The starting design is a 64-residue helical minibinder modelled against the Trm112p-like protein of Giardia intestinalis. Its second and fourth helices rest on helical parts of the target, while its third helix and the flanking loops lie along the target's loops.

Target sequence: MYLSALGVLACPHCRAPFILSCTALQRDEFTDLHKRAKVSAILTRACWKRILNSCIAGKIAVPEKYALHDSDVVDPEALTDEEVDQFYELLFLQAVVEGELICSGCNKAYEIRNRIPRLTLLS

Starting binder: KSARERRQAALLRALDNGEFSVKEMSSEARQALSELFGGMDPEDFLGGVDKKELKDFAREIFNL

Co-folded model of the target and the binder:
Amino acid sequence: MYLSALGVLACPHCRAPFILSCTALQRDEFTDLHKRAKVSAILTRACWKRILNSCIAGKIAVPEKYALHDSDVVDPEALTDEEVDQFYELLFLQAVVEGELICSGCNKAYEIRNRIPRLTLLS
Amino acid sequence: KSARERRQAALLRALDNGEFSVKEMSSEARQALSELFGGMDPEDFLGGVDKKELKDFAREIFNL
């Protein structure tokens, strides 16, 4: 599960946001010509703070100068190429291989196994 | 249109039509969804998507 997915996921039972618990990470090796655009699309969304807070709770390293920013306003055009690469790695290259998504509403835990969150209820 | 652009359009049409399961999505739409999250194969995670957030995210990424 790439961390950008946290912006589009909600508990299938109660639709509340997830808290991430990560026990294994893998960094993928992709070349992408659209890094700035993809980073900008997430950094301008209201879900960015939820993604960042889930990373901090999951003990995933985040760029600290953006973790402490109280405003939701990030100017994507002002990002350096290095900053774009740092956010791209965080959001689109770091995959949670093993862990859990814990519903902040009902506390139900959903396993992440083999990079895939198991959000389909079979029972 | 390129093959990538066709896959992206297929995903946007699928999301607009309320197709939020792997069974409902075409292979092109599934490929675009995998590409959106960096090449991950999303088997079970679609059961937990926020439909509005996924649509809005996909539109923003693909309208670049």

The binder's Phe37, Met40, Phe45 and Phe57 cover a hydrophobic surface that includes target Ala5, Val8, Leu9 and Pro117. Binder Asp44 and Glu60 form salt bridges with target Arg118 and Arg45, respectively. All structures and outcomes here come from computation, not experiment. Each mutant alters the best binder so far, called the incumbent.

Problem: Binder Leu64, at the end of the chain, rests on target Ala37. Judge the Leu64→Phe mutant: does predicted binding drop?

Solution: No, it holds steady, and leucine stays. The ring lies against target His34 instead, so the mutation probably just trades one peripheral contact for another.

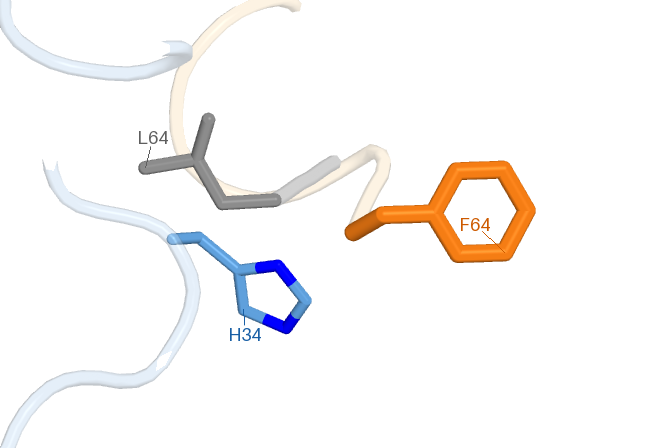
Leu64→Phe beside target His34, with the old binder laid onto the new pose, the old side chain in gray, the new one in orange and the target residue in blue. Throughout, dashed lines are the polar contacts of just the one model drawn; some don't hold up in repeat predictions, and the text doesn't count them.

Problem: Binder Gly47, in the third helix, only grazes target Pro12, Arg15, Leu119 and Thr120. Does Gly47→Ala leave binding intact?

Solution: Yes, and predicted binding improves, making this the incumbent. Ala47 packs against target Leu119, and its backbone hydrogen-bonds to Arg15. Binder Phe37, Gly38 and Asp44 gain hydrogen bonds to target Tyr2, Arg115 and Leu119, respectively. Alanine favours a helix more than glycine does, which may steady this whole stretch.

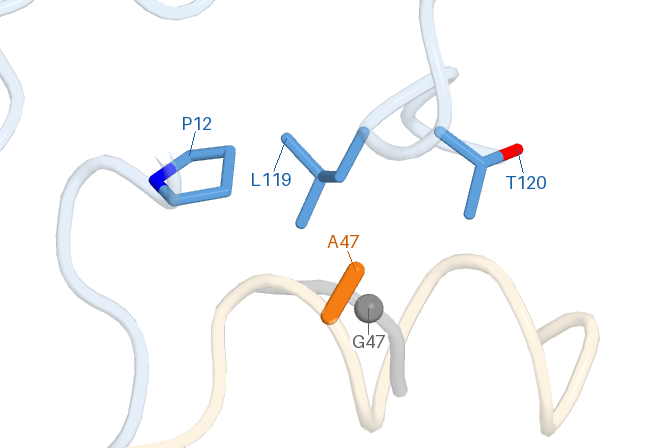
Gly47→Ala with target Pro12, Leu119 and Thr120.

Problem: Binder Asp50, in a loop, shares a backbone hydrogen bond with target Val8. How would you characterise the impact of Asp50→Asn on the bound state?

Solution: The modelled bound state is about as stable as before, so the incumbent stands. Asn50 makes the same bond, which presumably has little need of a charged side chain.

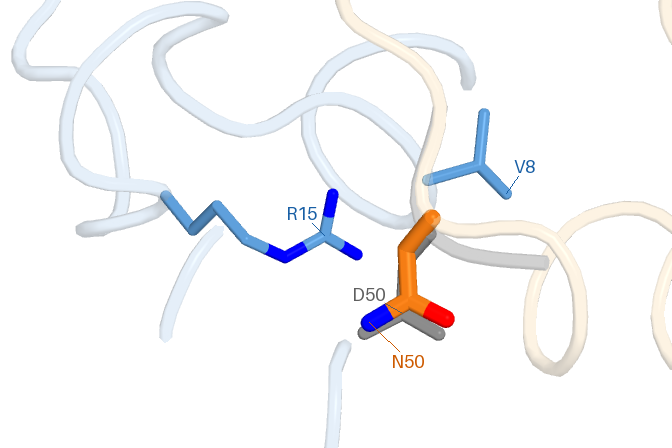
Asp50→Asn with target Val8 and Arg15.

Problem: The backbone of binder Gly38, in a loop, hydrogen-bonds to target Arg115, and that of Gly48, in the third helix, to target Ala10. What happens to binding in the Gly38→Val + Gly48→Leu mutant?

Solution: It is predicted to fall sharply, and both glycines stay. No reliable pose emerges. Valine may resist the loop's shape, or leucine may fit poorly against the target, but the two effects cannot be separated.

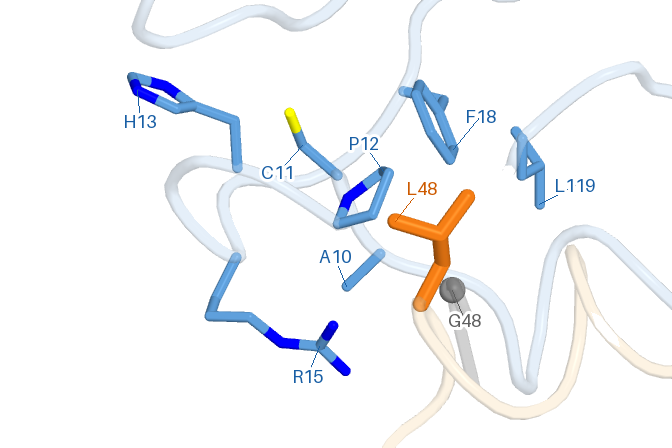
Gly48→Leu laid onto the earlier design's pose, near target Ala10, Pro12, Arg15, Phe18 and Leu119.

Problem: Binder Ala47 touches target Leu119 and Arg15, next to the bond from Gly48 to target Ala10. Following Ala47→Ile + Gly48→Gln, how does the binder compare with the incumbent?

Solution: It is predicted to bind worse and is set aside. Ile47 only brushes target Arg15, while Gln48 keeps the Ala10 bond and reaches Pro12, Arg15 and Leu119. Binder Asp44 loses its salt bridge to target Arg118 and its hydrogen bond to Leu119, suggesting that this pair unsettles the helix one turn away.

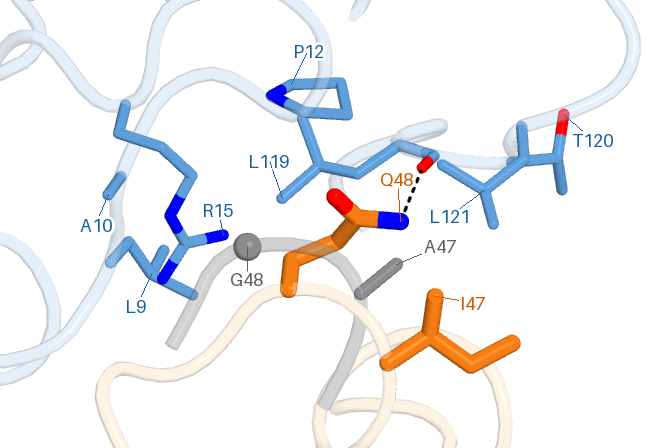
Ala47→Ile + Gly48→Gln near target Ala10, Pro12, Arg15 and Leu119.

Problem: Binder Asp44, in the third helix, pairs with target Arg118 and hydrogen-bonds to Leu119 and Thr120, while binder Leu64 now has no consistent partner. Does Asp44→Glu + Leu64→Gln leave binding intact?

Solution: Yes, and computed binding improves, so both mutations carry forward. Glu44 gives up the salt bridge but keeps the hydrogen bonds and adds packing against target Ile116. Gln64 meets target Ala37, and binder Phe62 meets target His34. Glutamate's longer reach may help, though either mutation could account for the gain.

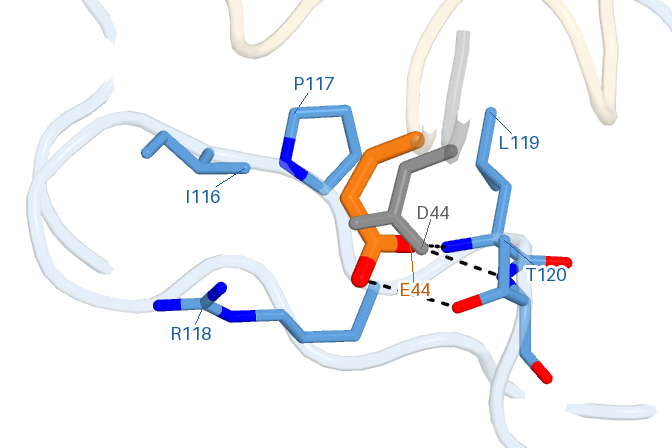
Asp44→Glu with target Ile116, Pro117, Arg118, Leu119 and Thr120.

Problem: Binder Val49, in a loop, bonds through its backbone to target Arg15, and binder Asp56, in the fourth helix, skims target Arg45. Judge the Val49→Trp + Asp56→Tyr mutant: does predicted binding drop?

Solution: Yes, it drops steeply, and neither mutation is kept. Trp49 retains the backbone bond, and Tyr56 hydrogen-bonds to target Thr44 and leans on Arg45. However, binder Glu60 loses its contact with target Ala41 and its salt bridge to Arg45. Tyrosine may displace a more useful interaction, although tryptophan could also be responsible.

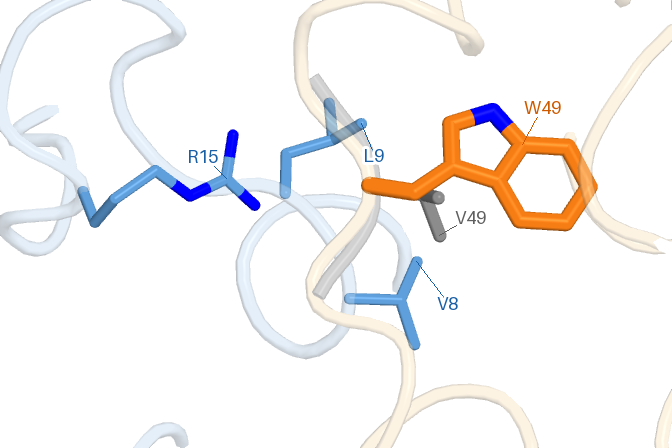
Val49→Trp with target Val8, Leu9 and Arg15.

Problem: Binder Leu36, in the second helix, lightly touches target Tyr2, Lys38 and Phe92, while binder Phe45, in the third, covers target Val8 and Leu9. How does Leu36→Met + Phe45→Asn affect the bound state?

Solution: The modelled bound state is destabilised, so the incumbent remains. Met36 hardly reaches the target. Asn45 hydrogen-bonds to the backbone of target Pro117, and binder Met40 leaves target Met1 and Pro117 for Leu9. A polar amide may be a poor match for these hydrophobic surroundings, though it is not tested alone.

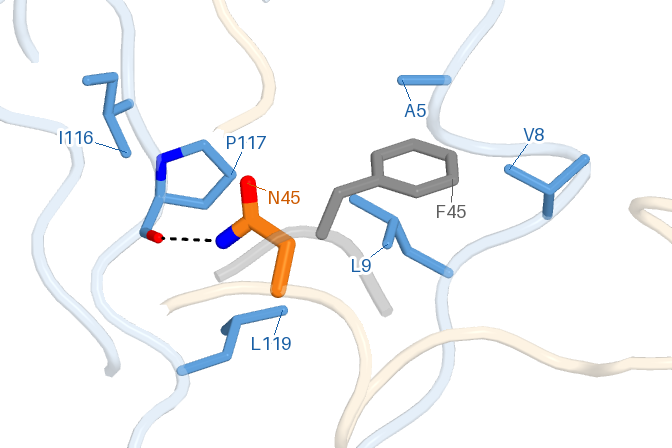
Phe45→Asn near target Val8, Leu9, Pro117 and Leu119.

Problem: Binder Glu44 hydrogen-bonds to target Leu119 and Thr120, and binder Ile61, in the fourth helix, lies against target His34 and Lys38. What happens to binding in the Glu44→Leu + Ile61→Glu mutant?

Solution: It is expected to go down, and the mutant is dropped. Leu44 contacts target Arg118 and the Leu119 backbone but no longer bonds to Thr120. Glu61 forms a salt bridge with target Lys38, while binder Glu60 loses its own with Arg45. The cost may lie in those lost interactions or in placing a charge where isoleucine packed.

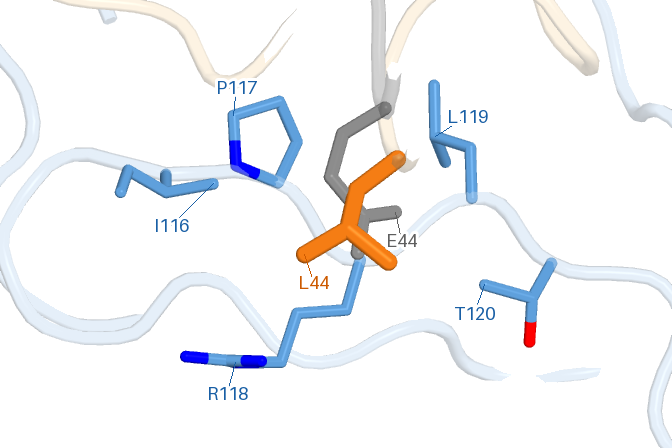
Glu44→Leu near target Ile116, Arg118, Leu119 and Thr120.

Problem: Binder Phe37, in the second helix, sits on target Ser4, Ala5 and Val8 and shares a backbone bond with Tyr2. Binder Glu43, in the third, just reaches target Thr120. Does Phe37→Val + Glu43→Gln leave binding intact?

Solution: No, predicted binding is severely impaired, and the incumbent stays. The mutant cannot be placed on the target with any certainty. Because Glu43 makes so little contact, the likelier cause is valine, which is short and branched and may not cover the ring's patch.

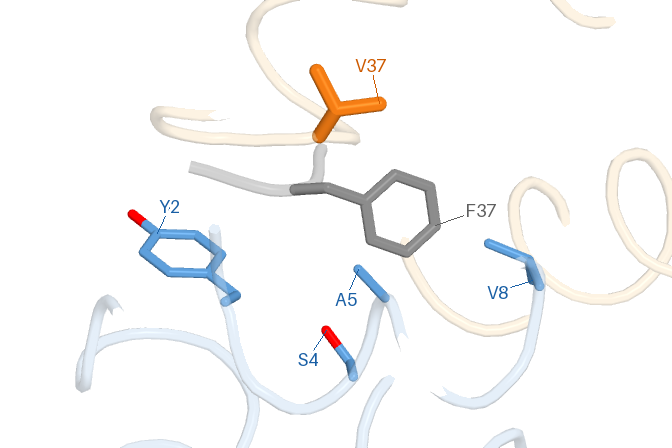
Phe37→Val laid onto the earlier design's pose, with target Tyr2, Ser4, Ala5 and Val8.

Problem: Binder Gly48 bonds to the backbone of target Ala10, and binder Ile61 touches target His34 and Lys38. Following Gly48→Ala + Ile61→Met, how does the binder compare with the incumbent?

Solution: It is computed to bind worse and is not kept. Ala48 preserves the bond and meets target Pro12 and Leu119, while Met61 lies on target Lys38 and Phe92. Binder Ala47 and Phe62 lose their contacts with target Leu119 and His34, so the new packing may come at the neighbours' expense.

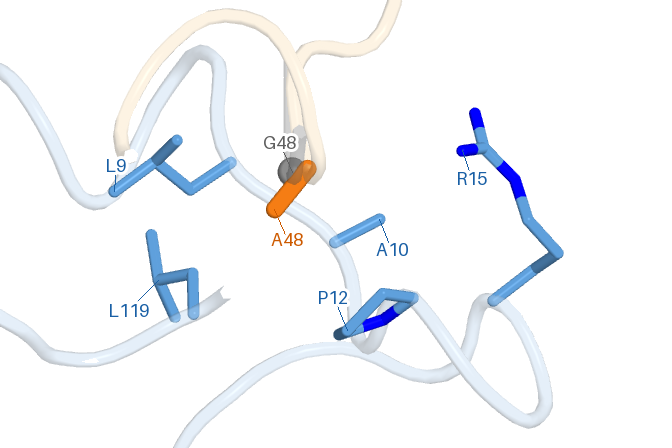
Gly48→Ala with target Leu9, Ala10, Pro12, Arg15 and Leu119.

Problem: Binder Phe37 engages target Tyr2, Ser4, Ala5 and Val8, while binder Glu44 holds the target loop from Ile116 to Thr120. Judge the Phe37→Met + Glu44→Tyr mutant: does predicted binding drop?

Solution: No, it stays about level, and the incumbent is unchanged. Met37 still covers target Ala5 and Val8. Tyr44 lies against target Ile116 and Arg118, with a backbone bond to Leu119. Packing by these long side chains may offset the hydrogen bonds lost to target Tyr2 and Thr120.

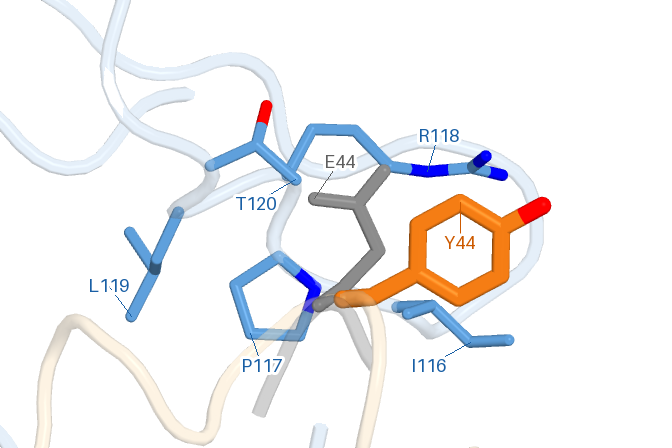
Glu44→Tyr near target Ile116, Arg118, Leu119 and Thr120.

Problem: Binder Ala47 now rests on target Leu119 and Thr120, beside the bond from Gly48 to target Ala10. Does Ala47→Leu + Gly48→Phe leave binding intact?

Solution: Yes, predicted binding is essentially untouched, so the incumbent holds. Leu47 touches target Leu119, and Phe48 keeps the backbone bond while nestling among target Pro12, Phe18, Tyr110 and Pro117 to Leu119. Binder Glu44 loses its bonds to target Thr120, perhaps cancelling that gain. Size alone therefore cannot explain the earlier losses involving position 48.

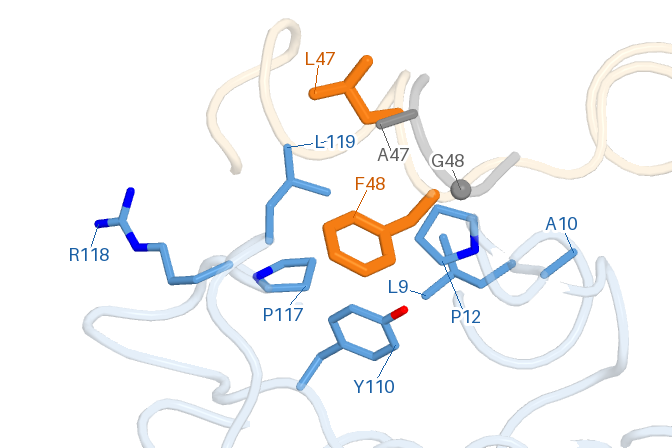
Ala47→Leu + Gly48→Phe near target Ala10, Pro12, Tyr110, Pro117 and Leu119.

Problem: Binder Phe45 covers target Val8 and Leu9, and binder Asp50 bonds to the Val8 backbone. How would you characterise the impact of Phe45→Ile + Asp50→Ser on the bound state?

Solution: The modelled bound state is stabilised, and this mutant becomes the incumbent. The new residues' own contacts do not explain why: Ile45 has no lasting partner, and Ser50 merely grazes target Arg15. Binder Phe37 and Met40 now reach target Leu9, however, and Gly38 gains a backbone bond to target Met1, so the pair may let neighbouring residues settle closer.

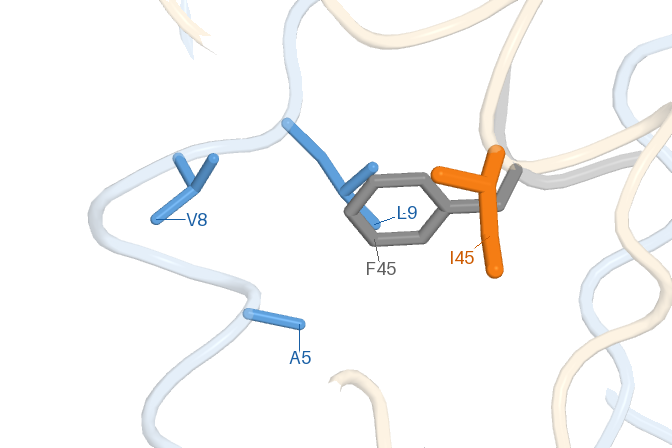
Phe45→Ile with target Ala5, Val8 and Leu9.

Problem: Binder Ile61 now packs against target Lys38 and Phe92. What happens to binding in the Ile61→Met mutant?

Solution: It is predicted to stay put, and isoleucine is retained. Methionine touches the same two residues, so either hydrophobic side chain seems to serve. This points to Gly48→Ala as the cost in the earlier pairing, though the incumbent was different then.

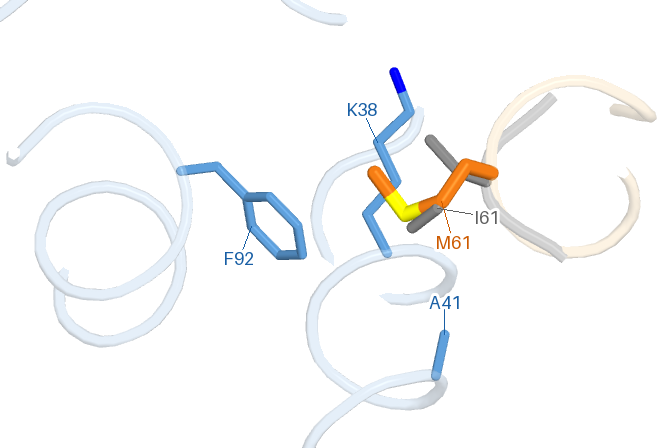
Ile61→Met with target Lys38, Ala41 and Phe92.

Problem: Binder Phe37 bonds to target Tyr2 and covers Ala5, Val8 and Leu9, while binder Val49 now leans on target Val8. Following Phe37→Met + Val49→Leu, how does the binder compare with the incumbent?

Solution: It is predicted to bind far worse and is discarded. Met37 keeps the ring's partners and Leu49 touches target Val8 and Leu9, but the binder shifts on the target. These contacts do not account for the loss. Since Met37 was tolerated in another pairing, suspicion falls on Leu49, without proof.

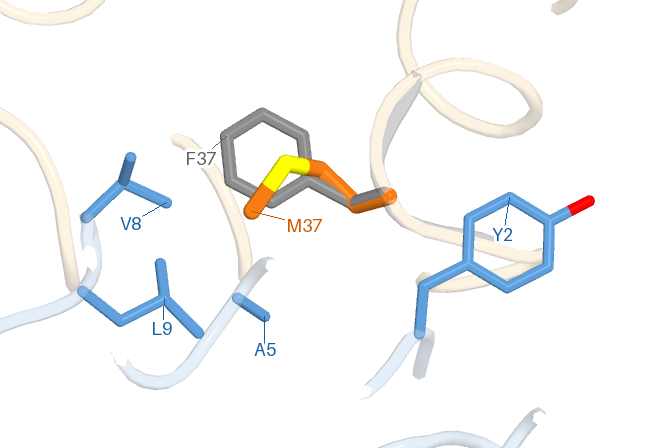
Phe37→Met with target Tyr2, Ala5, Val8 and Leu9.

The best design overall carries Asp44→Glu + Phe45→Ile + Gly47→Ala + Asp50→Ser + Leu64→Gln. It is predicted to bind far better than the starting design, and its interface is modelled with confidence.

Final binder: KSARERRQAALLRALDNGEFSVKEMSSEARQALSELFGGMDPEEILAGVSKKELKDFAREIFNQ

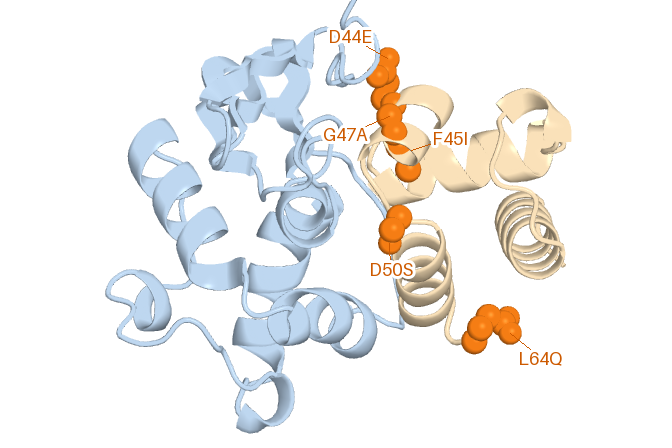
The whole final complex, with the target in pale blue, the binder in pale orange and the side chains that differ from the start as orange spheres.

Against this target, the predictions favour hydrophobic cover for Ala5, Val8 and Leu9, supplied by binder Phe37, Met40, Val49 and Phe57. Around that patch, the backbones of binder residues 37, 38, 47 and 48 hydrogen-bond to target loops. The clearest single preference is alanine over glycine at binder position 47. Glutamate at 44 suits the target loop around Leu119 and Thr120, though tyrosine is tolerated in one pairing, and isoleucine at 45 is favoured together with serine at 50. On the fourth helix, the best model keeps an acid at 60 for target Arg45 and a hydrophobic residue at 61 for target Lys38 and Phe92.

The warnings are less certain, because each comes from a double mutant. The predictions disfavour binders with valine at 37 or 38, asparagine at 45, a residue larger than valine at 49, or leucine at 44 combined with glutamate at 61. No mutant that replaces Gly48 improves on keeping it. Above all, they favour preserving the existing network, since added contacts repeatedly bring no predicted gain when neighbours such as binder residues 44 and 60 lose theirs.